The target is the pentapeptide repeat protein MfpA from Pedobacter sp.

Target sequence: MNSNYVADKSFEKTDFRTIGLPSGEYEACRFTDCDFSECDFSNFSFTDCEFVDSNLSLVKLIYTGFRDVRFTCCKMMGLHFDQCNDFGLSFSFDKCVLDQSVFFRKKLKKIIFKNCQLK

Starting minibinder: SENSIFPPEEQRRIALEAIRELIAEVEKEYGGDIEIIFPFAPGFPAEGIMNMARFLVRNYGSPEVEAILRKYEALLNQ

The structures and binding outcomes described here are all predictions, with no experimental measurements behind them.

The first design carries I34A, which shortens a binder strand residue that rests against target K107. The mutation yields a binder predicted to grip the target about as firmly as the starting design, which remains the reference. Alanine only grazes target L108, but the binder's neighbouring D33 and E35 gain backbone hydrogen bonds, which may offset the lost packing.

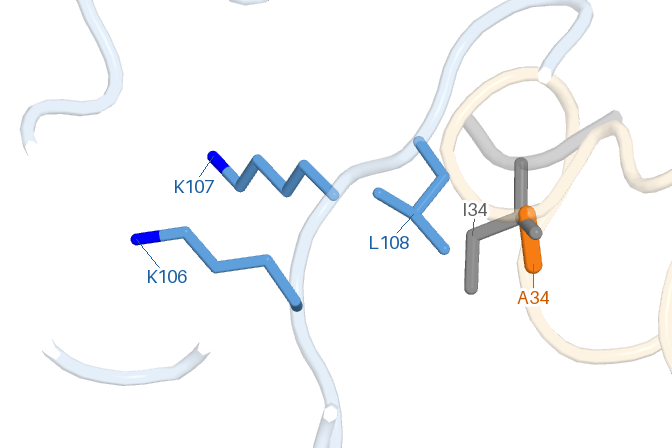
I34A is shown with the old side chain in gray, the new one in orange and target K106, K107 and L108 in blue. Throughout, dashed lines are the polar contacts of just the one model drawn; a bond that most other predictions lack is treated as absent in the text.

The next design combines E2S, E35N and Y60A. Binder E2 has no stable contact, E35 pairs its backbone with target L108 and I111, and Y60, in the second helix, lies against target R105 and K106, hydrogen-bonding to the latter's backbone. Grafting these mutations onto the reference greatly loosens its predicted grip. No reliable pose emerges, and the three effects cannot be separated.

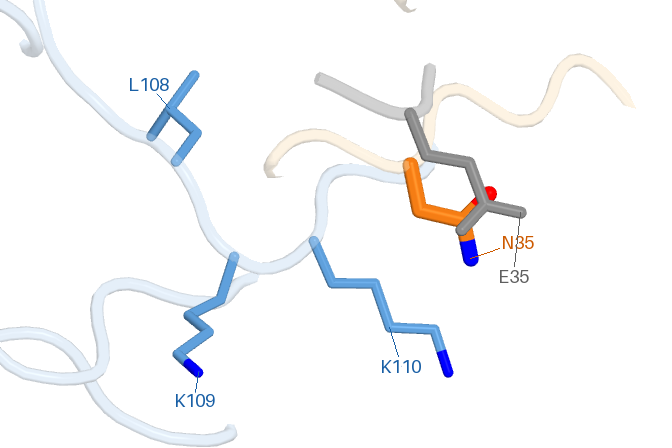
E35N is shown with target L108, K109 and K110.

Y60L alone replaces the tyrosine beside target R105 and K106 with an aliphatic side chain. Here the prediction is that binding is sharply down. The binder cannot be placed with confidence, which suggests that hydrophobicity is no substitute for the aromatic ring and its hydroxyl.

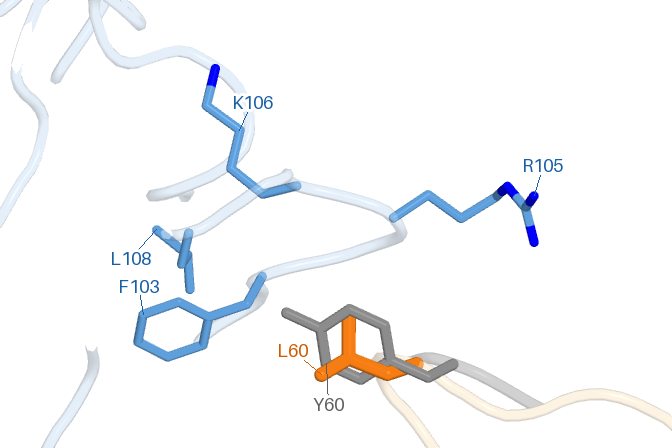
Y60L is shown with target F103, R105, K106 and L108.

M52L, F55M and R58F alter the binder's second helix, where M52 touches target C116 and L118, F55 sits among target F103, F113 and L118, and R58 hydrogen-bonds to the L118 backbone. Together they probably impair binding severely. L52 and M55 keep only the L118 contact, and F58 loses the hydrogen bond. Thinner packing and the missing bond may both contribute.

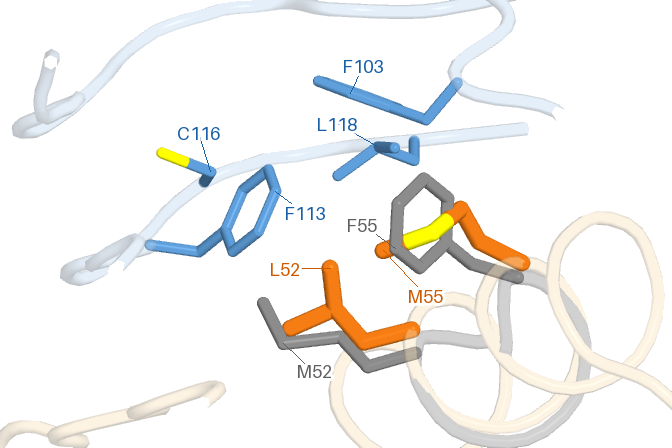
F55M and M52L are shown with target F103, F113, C116 and L118.

F55V and Y60D remove two helical aromatics, one facing target F103, F113 and L118, the other target R105 and K106. The resulting binder is predicted to grip far less firmly than the reference. It has no dependable pose, plausibly because neither short side chain fills the space of a ring.

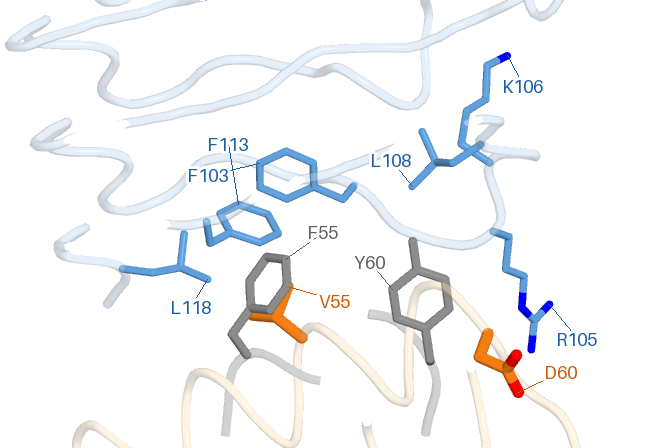
F55V and Y60D appear with target F103, R105, K106, F113 and L118.

D33E, E35K and F55Y change, respectively, a loop residue salt-bridged to target K107, a strand residue lying against target K110, and the ring among the target's hydrophobic side chains. Adding them to the reference loosens its modelled grip. The salt bridge survives, but K35 loses the K110 contact, and Y55 leaves target F113 while hydrogen-bonding to the backbone of target S101. Charge repulsion or the altered ring packing could be responsible.

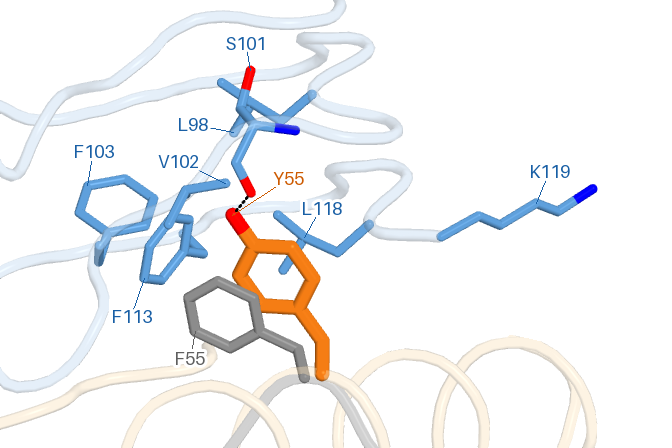
F55Y is shown with target residues including S101, F103, F113 and L118.

I34A, E35G and F44L trim two strand residues that touch target K107 and K110, and a loop residue that skims target N115 and C116. The computed result is that binding is down. Position 35 loses its backbone pairing, L44 has no lasting contact, and binder D33 loses its salt bridge. Glycine's flexibility may fray the strand, although it is not tested alone.

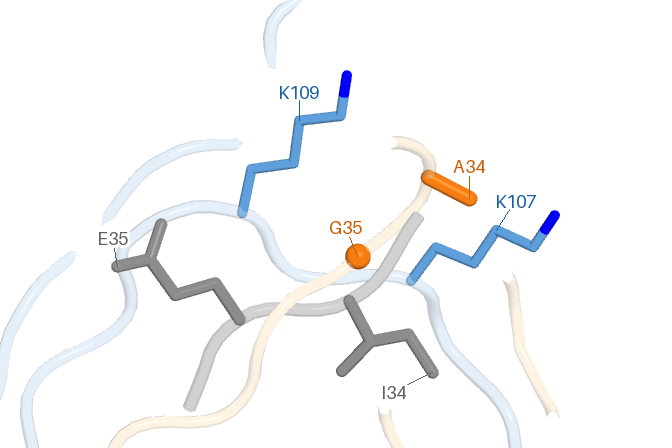
E35G and I34A appear with target K107 and K109, the old binder overlaid on the new pose.

Y60D by itself puts a carboxylate where tyrosine meets target R105 and K106. It is expected to impair binding severely. No trustworthy pose is found, so an opposite charge near these basic residues apparently cannot replace the tyrosine's packing and hydrogen bond.

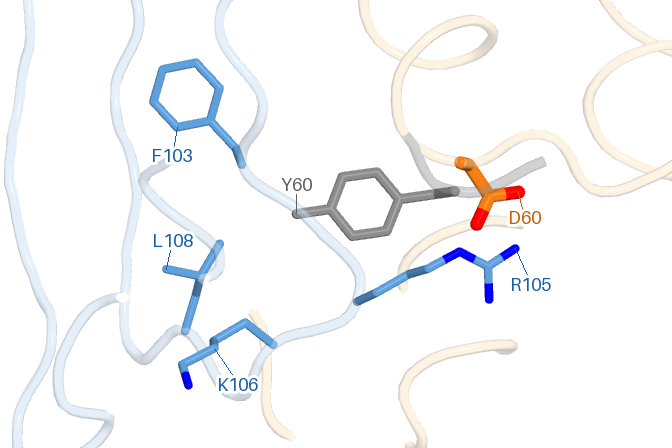
Y60D is shown with target F103, R105, K106 and L108.

P39E replaces a strand proline that leans on target I112 and K114. It yields a binder predicted to grip far more firmly, and this design becomes the reference. E39 forms backbone hydrogen bonds with target F113 and N115, binder A41 also bonds to N115, and binder M52 reaches F113. Proline has no amide hydrogen to donate, so removing it probably lets the strand pairing extend.

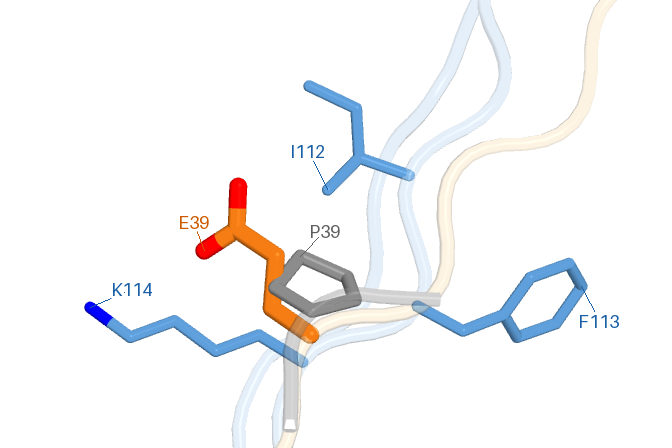
P39E is shown with target I112, F113 and K114.

D33W and F38I replace the salt-bridge partner of target K107 and a strand residue touching target F113. Grafted onto the new reference, they leave its predicted grip about the same and are not kept. W33 only brushes the target, while I38 still meets F113. The salt bridge seems dispensable here, perhaps because binder E35 gains a backbone bond to target K109.

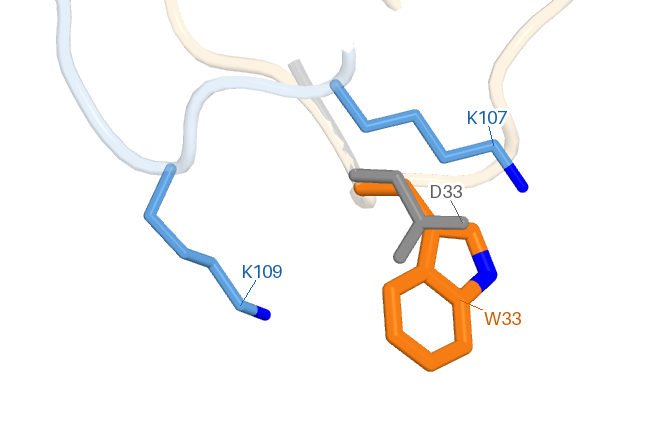
D33W is shown with target K107 and K109.

E35D, E39L and F40N change two paired strand residues, which touch target K110 and K114, and a loop residue at the edge of target N115. Predicted binding is essentially flat, and the reference stands. D35 and L39 keep their backbone bonds, and added packing along the strand may balance the contacts lost by binder M52. This suggests that position 39 contributes through its backbone more than its charge.

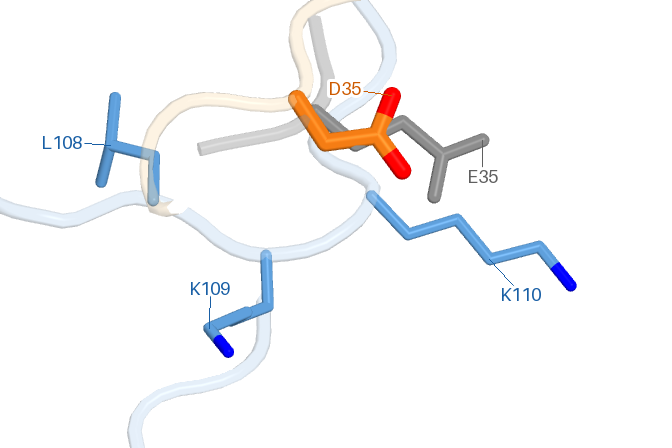
E35D is shown with target L108, K109 and K110.

I34V shortens the residue against target K107, while A41D alters a loop residue whose backbone bonds to target N115. The pair is predicted to improve binding, and both mutations join the reference. V34 makes only glancing contacts, whereas D41 keeps the backbone bond and adds packing and another hydrogen bond with N115. Aspartate suits an amide partner and is the likelier contributor, but neither mutation is isolated.

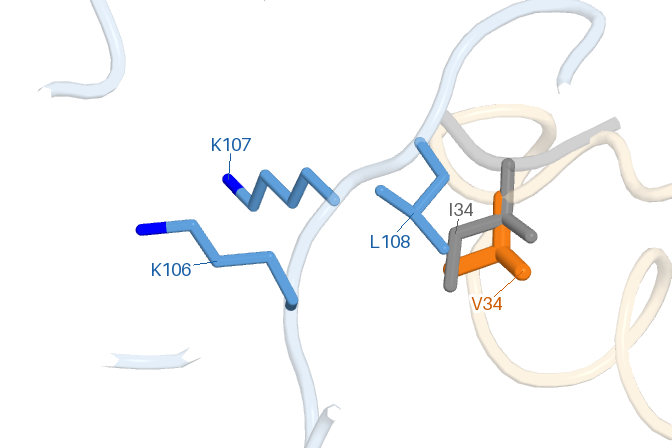
I34V is shown with target K106, K107 and L108.

E35L and F55M replace the glutamate lying along target K109 and K110 and the ring touching target F103, F113 and L118. They yield a binder expected to hold about as firmly, so the reference is unchanged. L35 retains only the backbone bond to target L108, and M55 keeps F113 and L118. Methionine may be an adequate hydrophobic filler, but the contacts do not explain why the lost pairing costs so little.

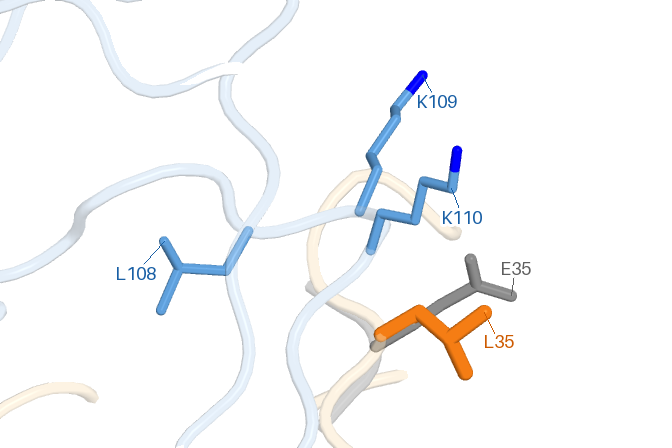
E35L is shown with target L108, K109 and K110.

F44M changes a loop residue that now rests on target N115. Introducing it into the reference loosens the computed grip. Methionine still touches N115, so the contacts offer no explanation.

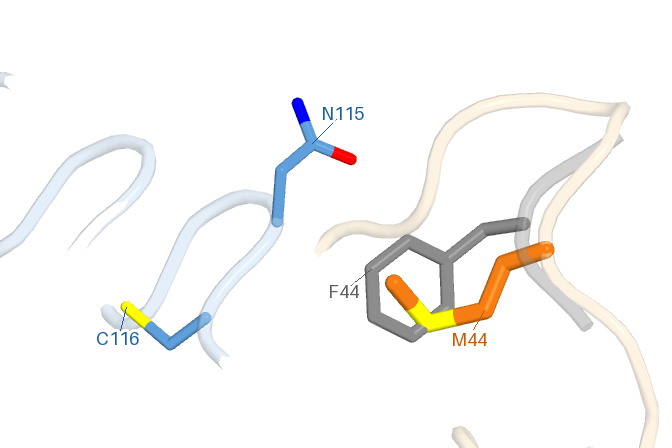
F44M is shown with target N115 and C116.

Y60S keeps a hydroxyl but removes the ring that lies against target R105 and K106. The prediction is that binding is far down. Serine makes no persistent contact, and binder D33 and E35 lose their backbone bonds to target L108. The tyrosine may therefore also help seat the start of the strand.

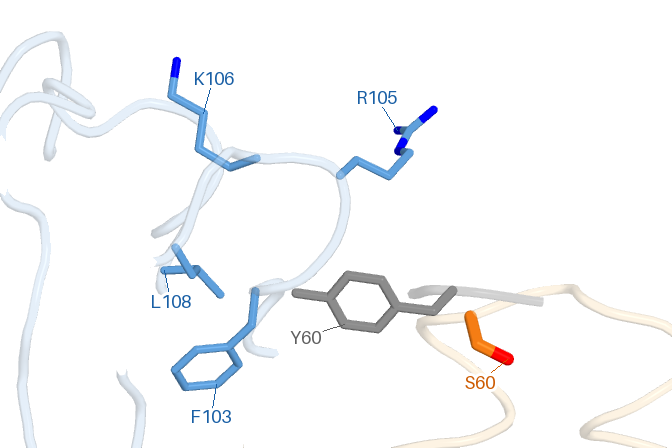
Y60S is shown with target F103, R105, K106 and L108.

Y30F removes the hydroxyl from a first-helix residue that just reaches target R105. It probably makes little difference to modelled binding and is not carried forward. F30 settles against R105 while binder E35 loses contact with target K109, possibly an even trade.

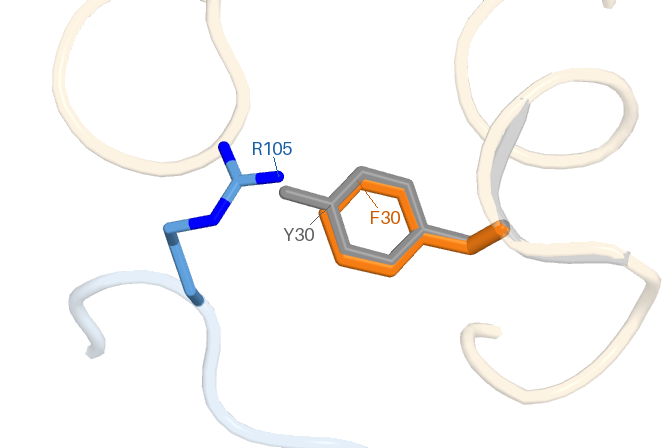
Y30F is shown beside target R105.

R20D, F38Y and N51D alter a first-helix residue with no regular target contact, the strand residue against target F113, and a second-helix residue bordering target L118 and K119. They yield a binder predicted to grip more firmly, which becomes the reference. None of the new side chains makes close contact, but binder I37 gains packing with target K110, and binder R58 bonds to the K119 backbone. Added negative charge may suit this lysine-rich site, though no single mutation can be credited.

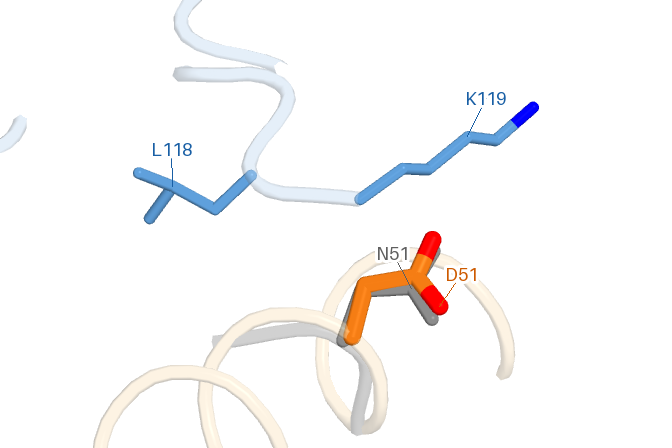
N51D is shown with target L118 and K119.

D41P, P45T and Y60F replace the aspartate bonded to target N115, a loop proline with no consistent contact, and the tyrosine bonded to target K106. Grafting them onto the reference weakens its predicted grip. P41 still touches N115, and F60 meets target R105 and L108, but both positions lose their hydrogen bonds. Those losses may outweigh a new salt bridge between binder E39 and target K114.

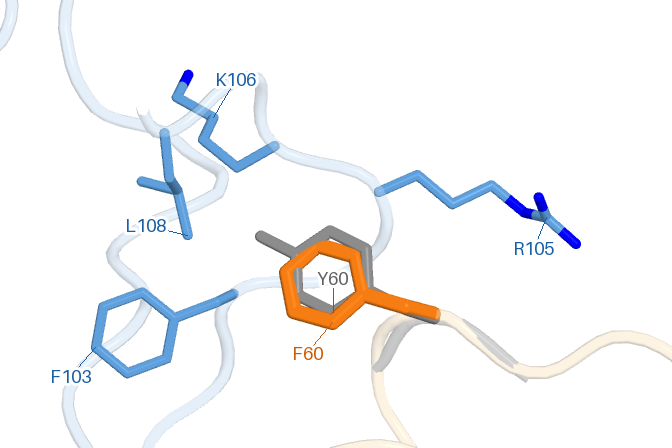
Y60F is shown with target F103, R105, K106 and L108.

E39K reverses the charge of the strand residue that pairs with target F113 and N115 and touches target K114. Computed binding is about flat, and glutamate is retained. K39 preserves the backbone bonds despite the like charge of K114 nearby, again suggesting that the main chain matters most here.

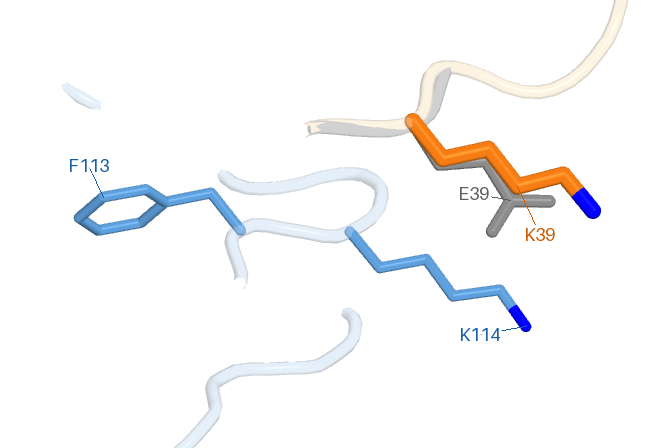
E39K is shown with target F113 and K114.

The best design carries R20D, I34V, F38Y, P39E, A41D and N51D, and is predicted to bind far better than the starting design.

Final sequence: SENSIFPPEEQRRIALEAIDELIAEVEKEYGGDVEIIYEFDPGFPAEGIMDMARFLVRNYGSPEVEAILRKYEALLNQ

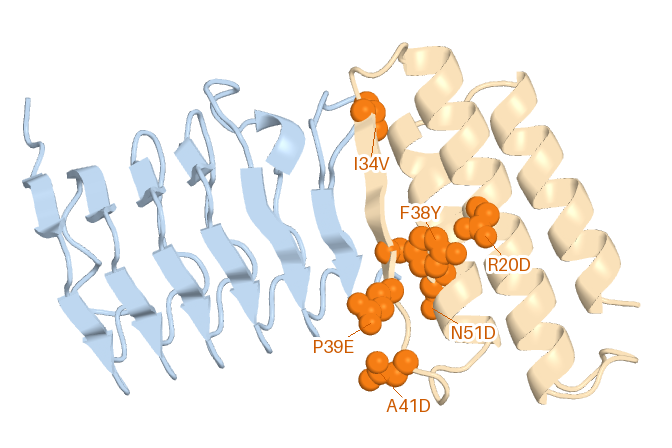
The final complex shows the target in pale blue and the binder in pale orange, with the mutated side chains as orange spheres.

Against this target, the predictions favor a binder whose backbone pairs with target L108 through N115, using binder positions 33, 35, 37 and 39. Position 39 accepts glutamate, leucine or lysine, but proline should be avoided. Position 35 tolerates glutamate, aspartate or leucine; glycine, lysine and asparagine appear only in poorer designs that carry other mutations too. Binder I36 and I37 supply hydrophobic packing along the strand. In the following loop, the favored partners for target N115 are a hydrogen-bonding aspartate at 41, introduced together with V34, and phenylalanine in preference to methionine at 44.

On the binder's second helix, the predictions favor large nonpolar side chains at 52 and 55 to cover target F103, F113 and L118, with R58 and N59 hydrogen-bonding to the target backbone. Position 60 is the least forgiving of those tested: every design lacking its tyrosine fares worse, and small or aliphatic replacements fare far worse. Extra negative charge around the interface may help, but the clearest predicted preferences are for extended strand pairing and a tyrosine against target R105 and K106.